A binder for this site on bacterial acylphosphatase has to satisfy several kinds of chemistry at once. Helices present aromatic and aliphatic side chains mixed with charged ones, while the neighboring loops offer exposed backbone, proline rings and a histidine. Burying the greasy parts must not leave the polar ones without partners.

The target sequence: MVSMGAEDARAAWRITGKVQGVGFRYFVARHAQILGVRGWARNLADGSVEVQARGTSAALAALERVLGEGPPHSRVERVAALPPSGSLERASSFTIESEFGWT

The starting binder, a 119-residue nanobody: QVQLQESGGGLVQAGGSLRLSCAASGSTFSINFMGWYRQAPGKLRELVAAISRSGITDYADSVKGRFTISRDNAKNTVYLQMNSLKAEDTAVYYCNAEAYYGDGFEKYWGQGTQVTVSS

Predicted complex (target, then binder):
Amino acid sequence: MVSMGAEDARAAWRITGKVQGVGFRYFVARHAQILGVRGWARNLADGSVEVQARGTSAALAALERVLGEGPPHSRVERVAALPPSGSLERASSFTIESEFGWT
Amino acid sequence: QVQLQESGGGLVQAGGSLRLSCAASGSTFSINFMGWYRQAPGKLRELVAAISRSGITDYADSVKGRFTISRDNAKNTVYLQMNSLKAEDTAVYYCNAEAYYGDGFEKYWGQGTQVTVSS
Repeated sequence: MVSMGAEDARAAWRITGKVQGVGFRYFVARHAQILGVRGWARNLADGSVEVQARGTSAALAALERVLGEGPPHSRVERVAALPPSGSLERASSFTIESEFGWT
Repeated sequence: QVQLQESGGGLVQAGGSLRLSCAASGSTFSINFMGWYRQAPGKLRELVAAISRSGITDYADSVKGRFTISRDNAKNTVYLQMNSLKAEDTAVYYCNAEAYYGDGFEKYWGQGTQVTVSS
């Protein structure tokens, strides 16, 4: 019995462009709910957005495509992979975090 | 500022079909998700179906396989095809749009259209 493989995949991204002040974190959270993805989105001091995600491999791939789209009024210039955070083990939903969060 | 206009409700026999339409006007560039909620007497308003601008869909379990949401982005219009209707589908159906601004979004609602399924 294998219950931790594809359902427990992890990924993280940094999204650059016109991505703050345009509802980006809420756009991501809304899609994550549909996809069954847990984790968070937060604004970074340099104007980018960080997304940390946990879910099935298929859901994470779909979320990555969503990150490249962005909401209306945004302009996504790059979606770059980051190391997933260990804190994803505690994620039970998808949340929007305040700026910076933790280091 | 988004205005939503529903059409297509009415009376239909169990097992029948109905198609709802909802056109958005106003600040439509800001809209991503559009969809439908419903409310029966004495019950809370519940999601029926939603669809993003790019076509990602969300369905309530009770309607999966029977209802299909679709969207014409050029017309800012969402459609709900309701097949195999049952008495429990009787409700007021509200069009919904989610518009994205600043650090959040706003939900907009139509006035509702009655769907009545007779046995």

Numbering runs sequentially along each chain, with no antibody scheme. All structures and outcomes here are computed, and none has been confirmed by experiment. Each candidate is compared with the parent sequence, the best design up to that point. Mutated residues always belong to the binder, and the residues they touch belong to the target.

The first candidate has serine in place of Phe29 and glycine in place of Ser30, both in CDR1. Phe29 lies against the target's Pro72 and His73, and Ser30 hydrogen-bonds to His73. The pair is strongly favored by the calculation and becomes the parent sequence. Ser29 takes over the hydrogen bond, while Gly30 only grazes the loop. The binder's Arg53 now reaches Pro72, and its Gly102 gains a backbone bond to Gly21. Removing bulk may let the binder settle closer, though neither mutation can be credited alone.

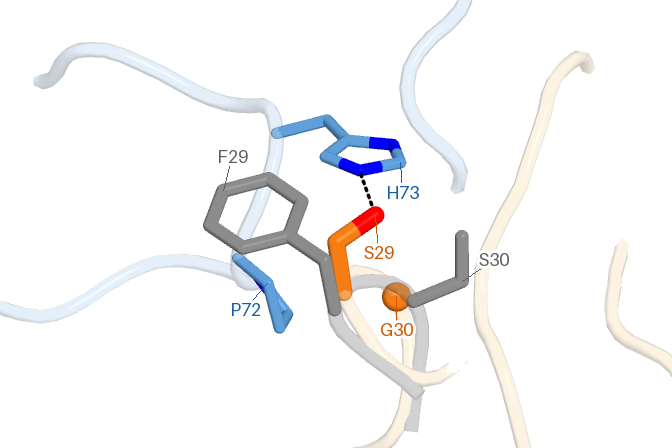
Serine replaces Phe29 and glycine replaces Ser30 near Pro72 and His73, with old side chains gray, new ones orange and target residues blue. Only one of the repeated predictions is pictured each time, with dashes for its possible hydrogen bonds; the discussion ignores those that don't recur across predictions.

In CDR3, leucine in place of Tyr101 is combined with proline in place of Phe105. The original rings rest on the target's His73 and Tyr26, respectively. The calculation disfavors the result. Pro105 still meets Tyr26, but Leu101 finds no steady partner, and the contacts just gained by Ser29, Arg53 and Gly102 vanish. A flat ring may suit His73 better than a branched chain.

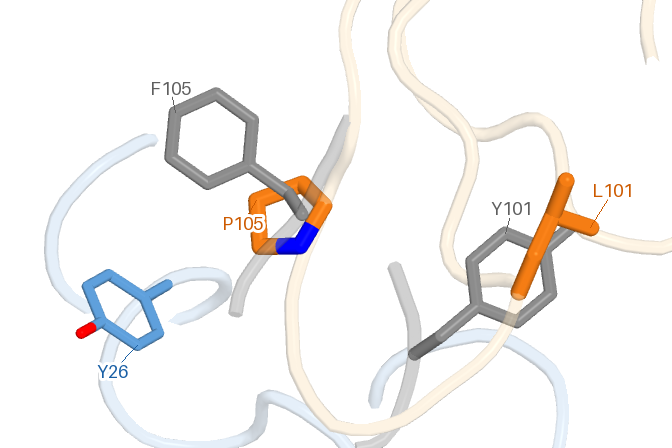
Leucine at 101 and proline at 105, with the target's Tyr26 and the old binder laid onto the new pose.

Leucine in place of Tyr101, the partner of His73, next comes with threonine in place of Gly102, whose backbone bonds to the target's Gly21, Val22 and Gly23. This candidate is disfavored. Leu101 merely brushes Gly21 and His73, and Thr102 keeps only the Gly23 bond. Either loss could be responsible.

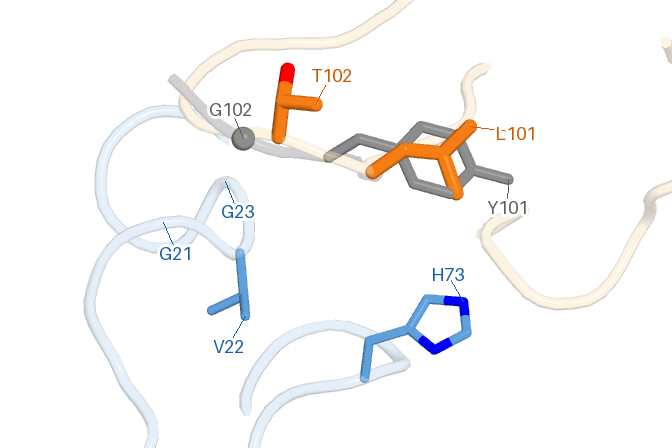
Leucine at 101 and threonine at 102 beside the target's Gly21, Val22, Gly23 and His73.

Another candidate carries threonine in place of Ile31, which grazes Pro72, and phenylalanine in place of Tyr100, which sits on the target's Tyr26 and Phe27. It is strongly disfavored by the calculation. Phe100 keeps both aromatic partners and adds Arg30, Thr31 remains peripheral, and the binder's Arg53 leaves Pro72. These modest shifts do not explain so large a drop.

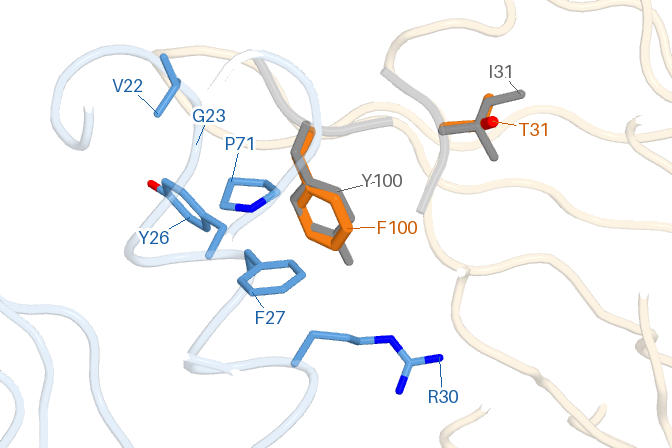
Threonine at 31 and phenylalanine at 100, with target residues including Tyr26, Phe27 and Arg30.

Four mutations then enter together: tyrosine in place of Asn32, leucine in place of Ile56, threonine in place of Gly102 and proline in place of Phe105. In the parent sequence, Asn32 touches Phe27, Ile56 lies on His31 and Ile34, Gly102 bonds to the glycine-rich loop, and Phe105 meets Tyr26. The calculation favors the set, and all four are carried forward. Tyr32 spans the target's Phe27, His31, Glu69 and Pro72 and hydrogen-bonds to Glu69, which the binder's Ser54 releases. Leu56 retains Ile34, Thr102 retains Gly23, Pro105 retains Tyr26, and Tyr100 gains Gly23. A broad ring with a polar tip plausibly suits this mixed patch, but the contribution of Tyr32 is not isolated.

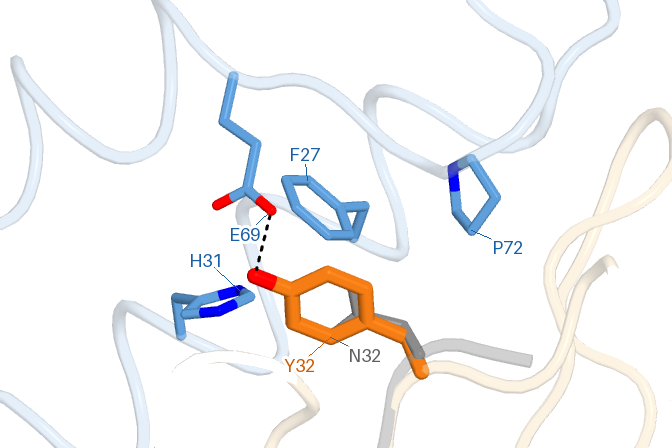
Tyrosine replaces Asn32 among the target's Phe27, His31, Glu69 and Pro72.

The next candidate has serine in place of Arg53, leucine in place of Asp58, histidine in place of Tyr100 and glutamate in place of Asp103. Arg53 leans on Pro72, while Asp58 touches Ile34 and forms a salt bridge with Arg30. Tyr100 contacts Gly23, Tyr26, Phe27 and Pro71, and Asp103 skims Gly21, Gly23 and Tyr26. The combination is strongly disfavored, and no reliable binding arrangement emerges. With so many contacts disturbed, the cause cannot be assigned.

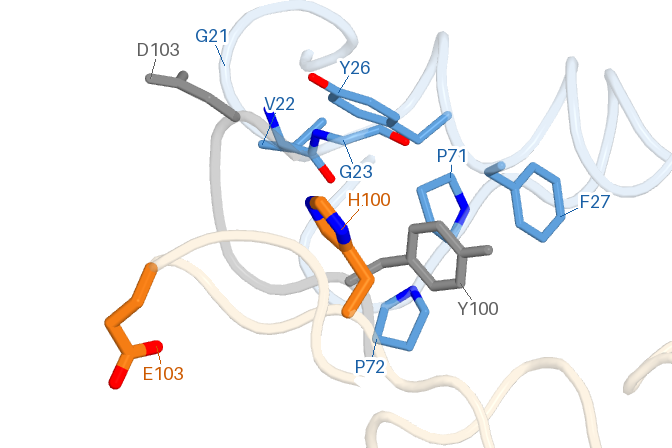
Histidine at 100 and glutamate at 103, with target residues including Gly23, Tyr26, Phe27 and Pro71.

Phenylalanine in place of Tyr100, made alone, removes just the hydroxyl from the side chain lying on Gly23, Tyr26, Phe27 and Pro71. The mutation is disfavored by the calculation. The ring keeps its other partners but loses Gly23, suggesting that the polar tip helps seat it beside the target's loop.

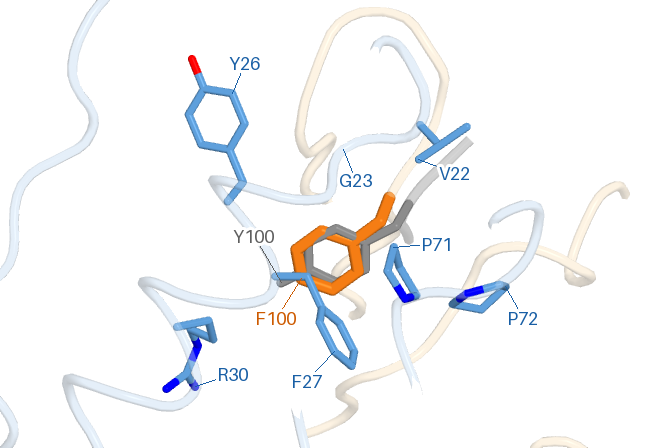
Phenylalanine replaces Tyr100 near the target's Gly23, Tyr26, Phe27 and Pro71.

A broader change to CDR3 puts leucine in place of Tyr101, glycine in place of Thr102, aspartate in place of Glu106 and proline in place of Lys107. Tyr101 rests on His73 and Thr102 bonds to Gly23, while the other two have no stable partner. The calculation disfavors this candidate. Leu101 loses His73, and Gly102 only grazes the loop without recovering its earlier backbone bonds. Positions 106 and 107 stay clear of the target. The binder's Tyr100 gains Pro72 and Asp103 gains Gly21, apparently too little compensation.

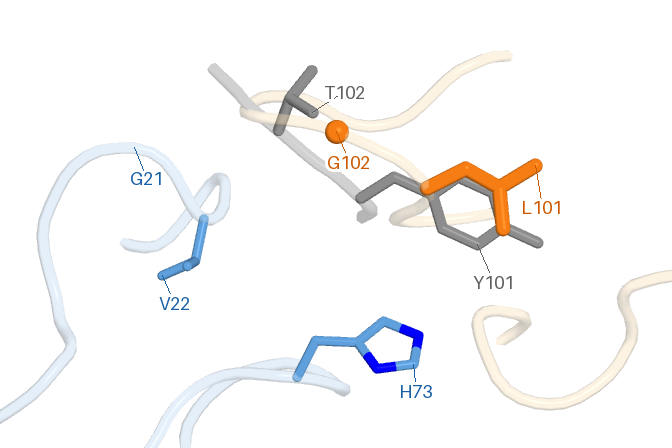
Glycine at 102 and leucine at 101, with the target's Gly21, Val22 and His73.

Valine in place of Asp58, the CDR2 residue that meets Arg30 and Ile34, is paired with methionine in place of Pro105, which touches Tyr26. The pair is disfavored. Met105 preserves the Tyr26 contact, but Val58 holds neither former partner. That loss may matter, as may the removal of proline's constraint on CDR3.

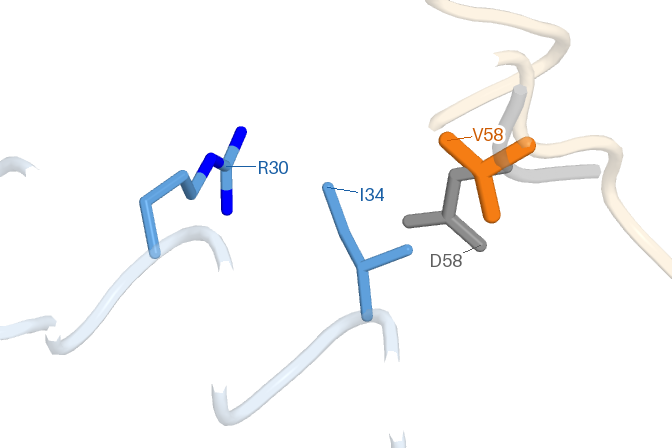
Valine replaces Asp58 near the target's Arg30 and Ile34.

Serine in place of Gly30, asparagine in place of Tyr32 and glycine in place of Thr102 restore three starting residues, and arginine in place of Tyr101 accompanies them. Gly30 grazes Pro72 and His73, Tyr32 covers the patch around Glu69, Thr102 bonds to Gly23, and Tyr101 meets His73. The calculation strongly disfavors this candidate and cannot place it with confidence. Losing both tyrosines is a plausible cause.

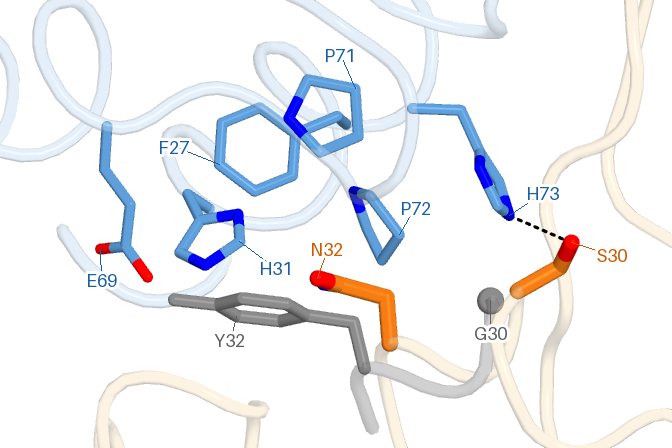
Asparagine at 32 and serine at 30, with target residues including Phe27, Glu69, Pro72 and His73.

Arginine in place of Tyr101, again exchanging the ring on His73, is then joined by aspartate in place of Glu98, which lies along the target's Arg30 and forms a salt bridge with it. This pair is strongly disfavored, leaving the binder's position uncertain. The shorter acid may fall short of Arg30, and arginine may sit poorly on a target that already displays arginines.

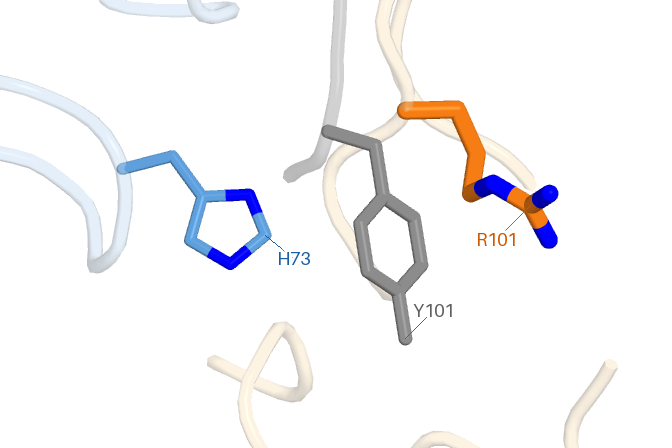
Arginine replaces Tyr101 near the target's His73, with the variant laid onto the earlier design's pose.

A further candidate has serine in place of Gly30, aspartate in place of Tyr32, isoleucine in place of Leu56 and phenylalanine in place of Pro105. Gly30 skims Pro72 and His73, Tyr32 bonds to Glu69 amid its ring contacts, Leu56 meets Ile34, and Pro105 meets Tyr26. It is strongly disfavored by the calculation. Ser30 takes the His73 bond from Ser29, Tyr101 leaves His73, Ile56 shifts to His31, and Phe105 stays on Tyr26. Asp32 keeps only Phe27 and brings a negative charge close to Glu69. Repulsion and lost ring contacts probably outweigh the bond that the binder's Ser54 regains to Glu69.

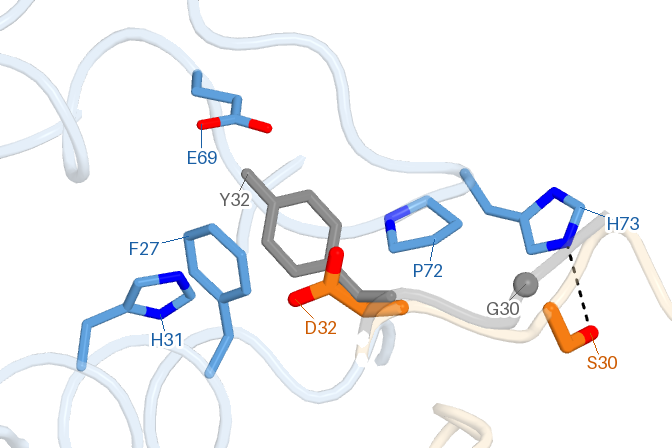
Aspartate at 32 and serine at 30, with the target's Phe27, His31, Glu69, Pro72 and His73.

Phenylalanine in place of Gly104 adds a side chain where CDR3 only brushes the target's Tyr26. This single mutation is favored by the calculation and joins the parent sequence. Phe104 rests against Tyr26, probably covering aromatic surface that glycine leaves open. The binder's Leu56 also reaches Leu35, and Asp103 lies against Gly21 and bonds to its backbone. Asp58 loses its salt bridge to Arg30, so that bridge appears dispensable.

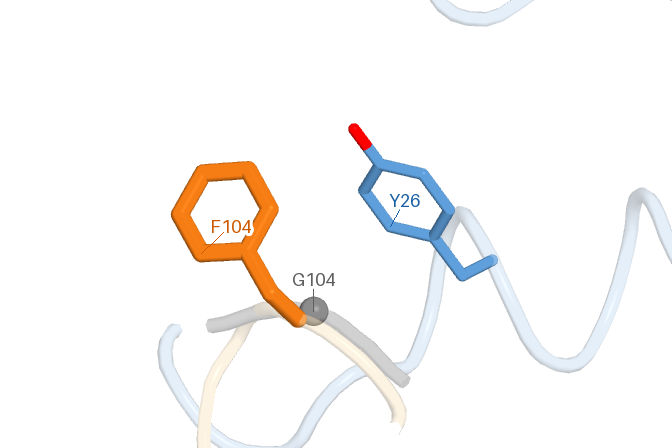
Phenylalanine replaces Gly104 beside the target's Tyr26.

Leucine in place of Ser29 and lysine in place of Glu98 alter a hydrogen-bond partner of His73 and a salt-bridge partner of Arg30. The calculation strongly disfavors them. Leu29 cannot make the side-chain bond and hardly contacts the loop, while Lys98 sets a positive charge beside Arg30. Asp58 regains its bridge, but Arg53 and Leu56 slip from Pro72 and Leu35. Charge repulsion is a likely contributor.

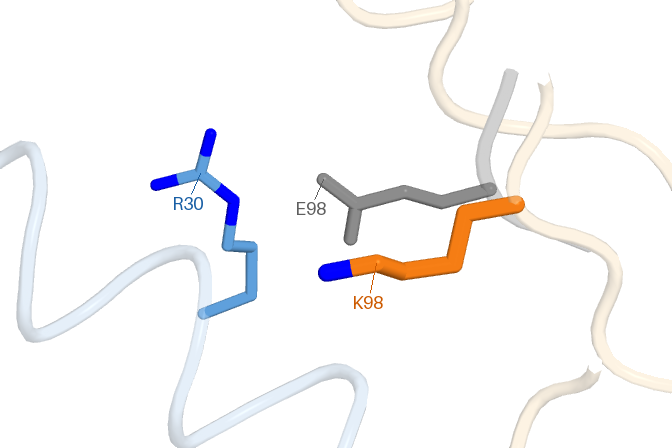
Lysine replaces Glu98 next to the target's Arg30.

Next come glutamate in place of Tyr100, the ring on Gly23, Tyr26, Phe27 and Pro71, and glycine in place of Pro105, a neighbor of Tyr26. The candidate is strongly disfavored and yields no dependable model of the complex. A carboxylate probably fits badly among these rings, and glycine may loosen the loop.

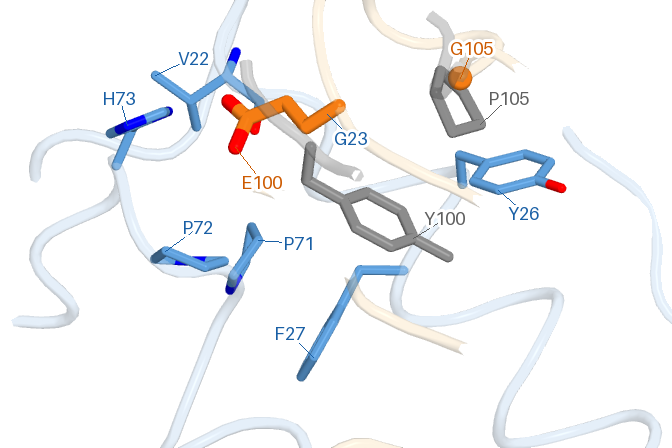
Glutamate at 100 and glycine at 105, with target residues including Gly23, Tyr26, Phe27 and Pro71.

Arginine in place of Phe33, isoleucine in place of Leu56, lysine in place of Glu98 and glutamate in place of Tyr101 are made together. Phe33 covers the target's Arg30, His31 and Ile34, Leu56 meets Ile34 and Leu35, Glu98 pairs with Arg30, and Tyr101 rests on His73. The set is strongly disfavored by the calculation, with no trustworthy placement. Two new positive charges near Arg30 could explain this, as could the loss of two rings.

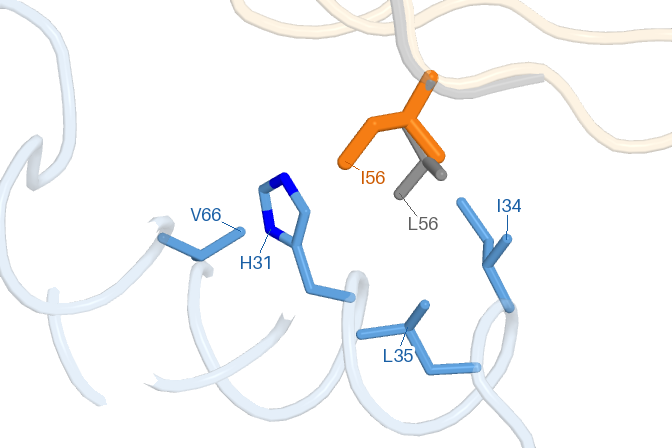
Isoleucine replaces Leu56 near the target's His31, Ile34 and Leu35, with the variant laid onto the earlier design's pose.

Histidine in place of Leu56, which contacts Ile34 and Leu35, is combined with serine in place of Thr102, which bonds to Gly23. The calculation strongly disfavors the pair. Ser102 keeps the backbone bond, but His56 trades both aliphatic partners for the target's His31. The binder's Glu98 also lies less closely along Arg30, although Asp58 recovers its bridge. The polar ring seems a poor match for this greasy stretch of helix.

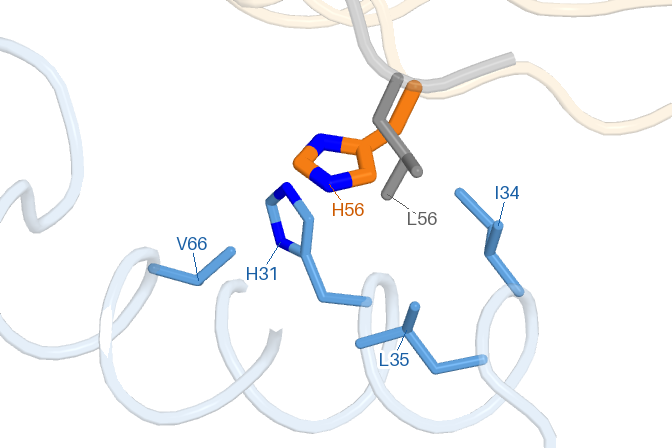
Histidine replaces Leu56 near the target's His31, Ile34 and Leu35.

Glutamate in place of Phe33 comes with serine in place of Asp103. Phe33 lies across Arg30, His31 and Ile34, while Asp103 holds Gly21 and forms a salt bridge with Arg25. This candidate is strongly disfavored, and its position on the target is unresolved. Any attraction between glutamate and Arg30 apparently fails to offset the removal of a ring and an acid.

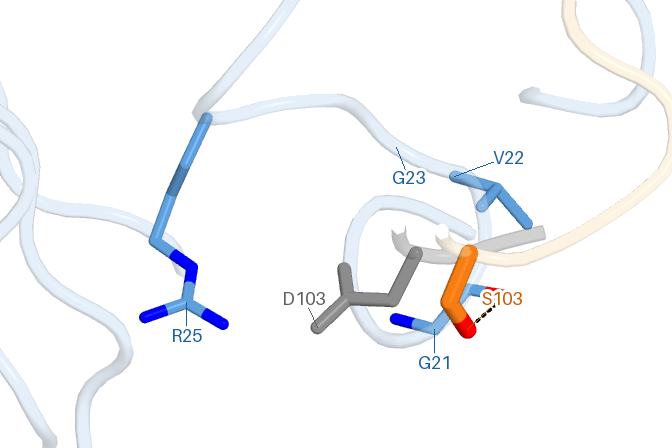
Serine replaces Asp103 near the target's Gly21, Val22, Gly23 and Arg25.

The best design overall is the candidate that introduces Phe104, which inherits Ser29, Gly30, Tyr32, Leu56, Thr102 and Pro105. It is strongly favored over the starting binder, and its interface is predicted with confidence.

Its sequence: QVQLQESGGGLVQAGGSLRLSCAASGSTSGIYFMGWYRQAPGKLRELVAAISRSGLTDYADSVKGRFTISRDNAKNTVYLQMNSLKAEDTAVYYCNAEAYYTDFPEKYWGQGTQVTVSS

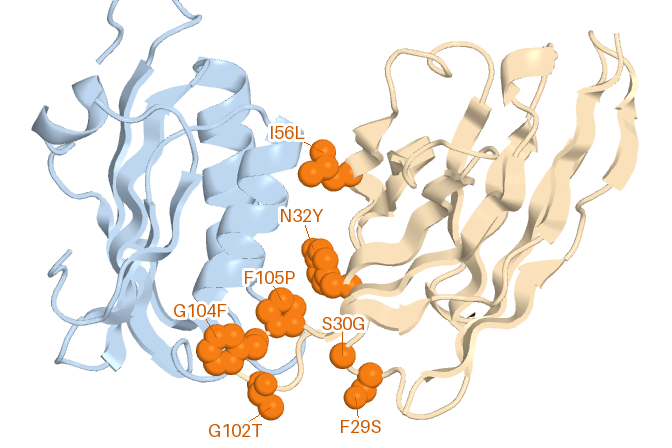
The whole final complex, with the target pale blue, the binder pale orange and side chains that differ from the start as orange spheres.

The predictions favor a binder that covers this target's helices with rings and places polar partners around them. The clearest evidence, from single mutations, supports tyrosine at binder position 100, against Tyr26 and Phe27, and phenylalanine at 104, against Tyr26. Combined mutations point to tyrosine at 32 for the Glu69 patch, phenylalanine at 33 and leucine at 56 for the surface around Ile34, and tyrosine at 101 for His73. Small residues at 29 and 30 suit the Pro72 loop, with serine at 29 supplying a hydrogen bond. Glutamate at 98 and aspartate at 103 complement the target's Arg30 and Arg25, while the backbone at 102 and 103 pairs with its glycine-rich loop. Threonine at 102 and proline at 105 appear in both favored and disfavored candidates, so their own worth is unsettled. The predictions argue against positive charge beside Arg30, negative charge beside Glu69, and trading the contacting rings for charged or smaller side chains.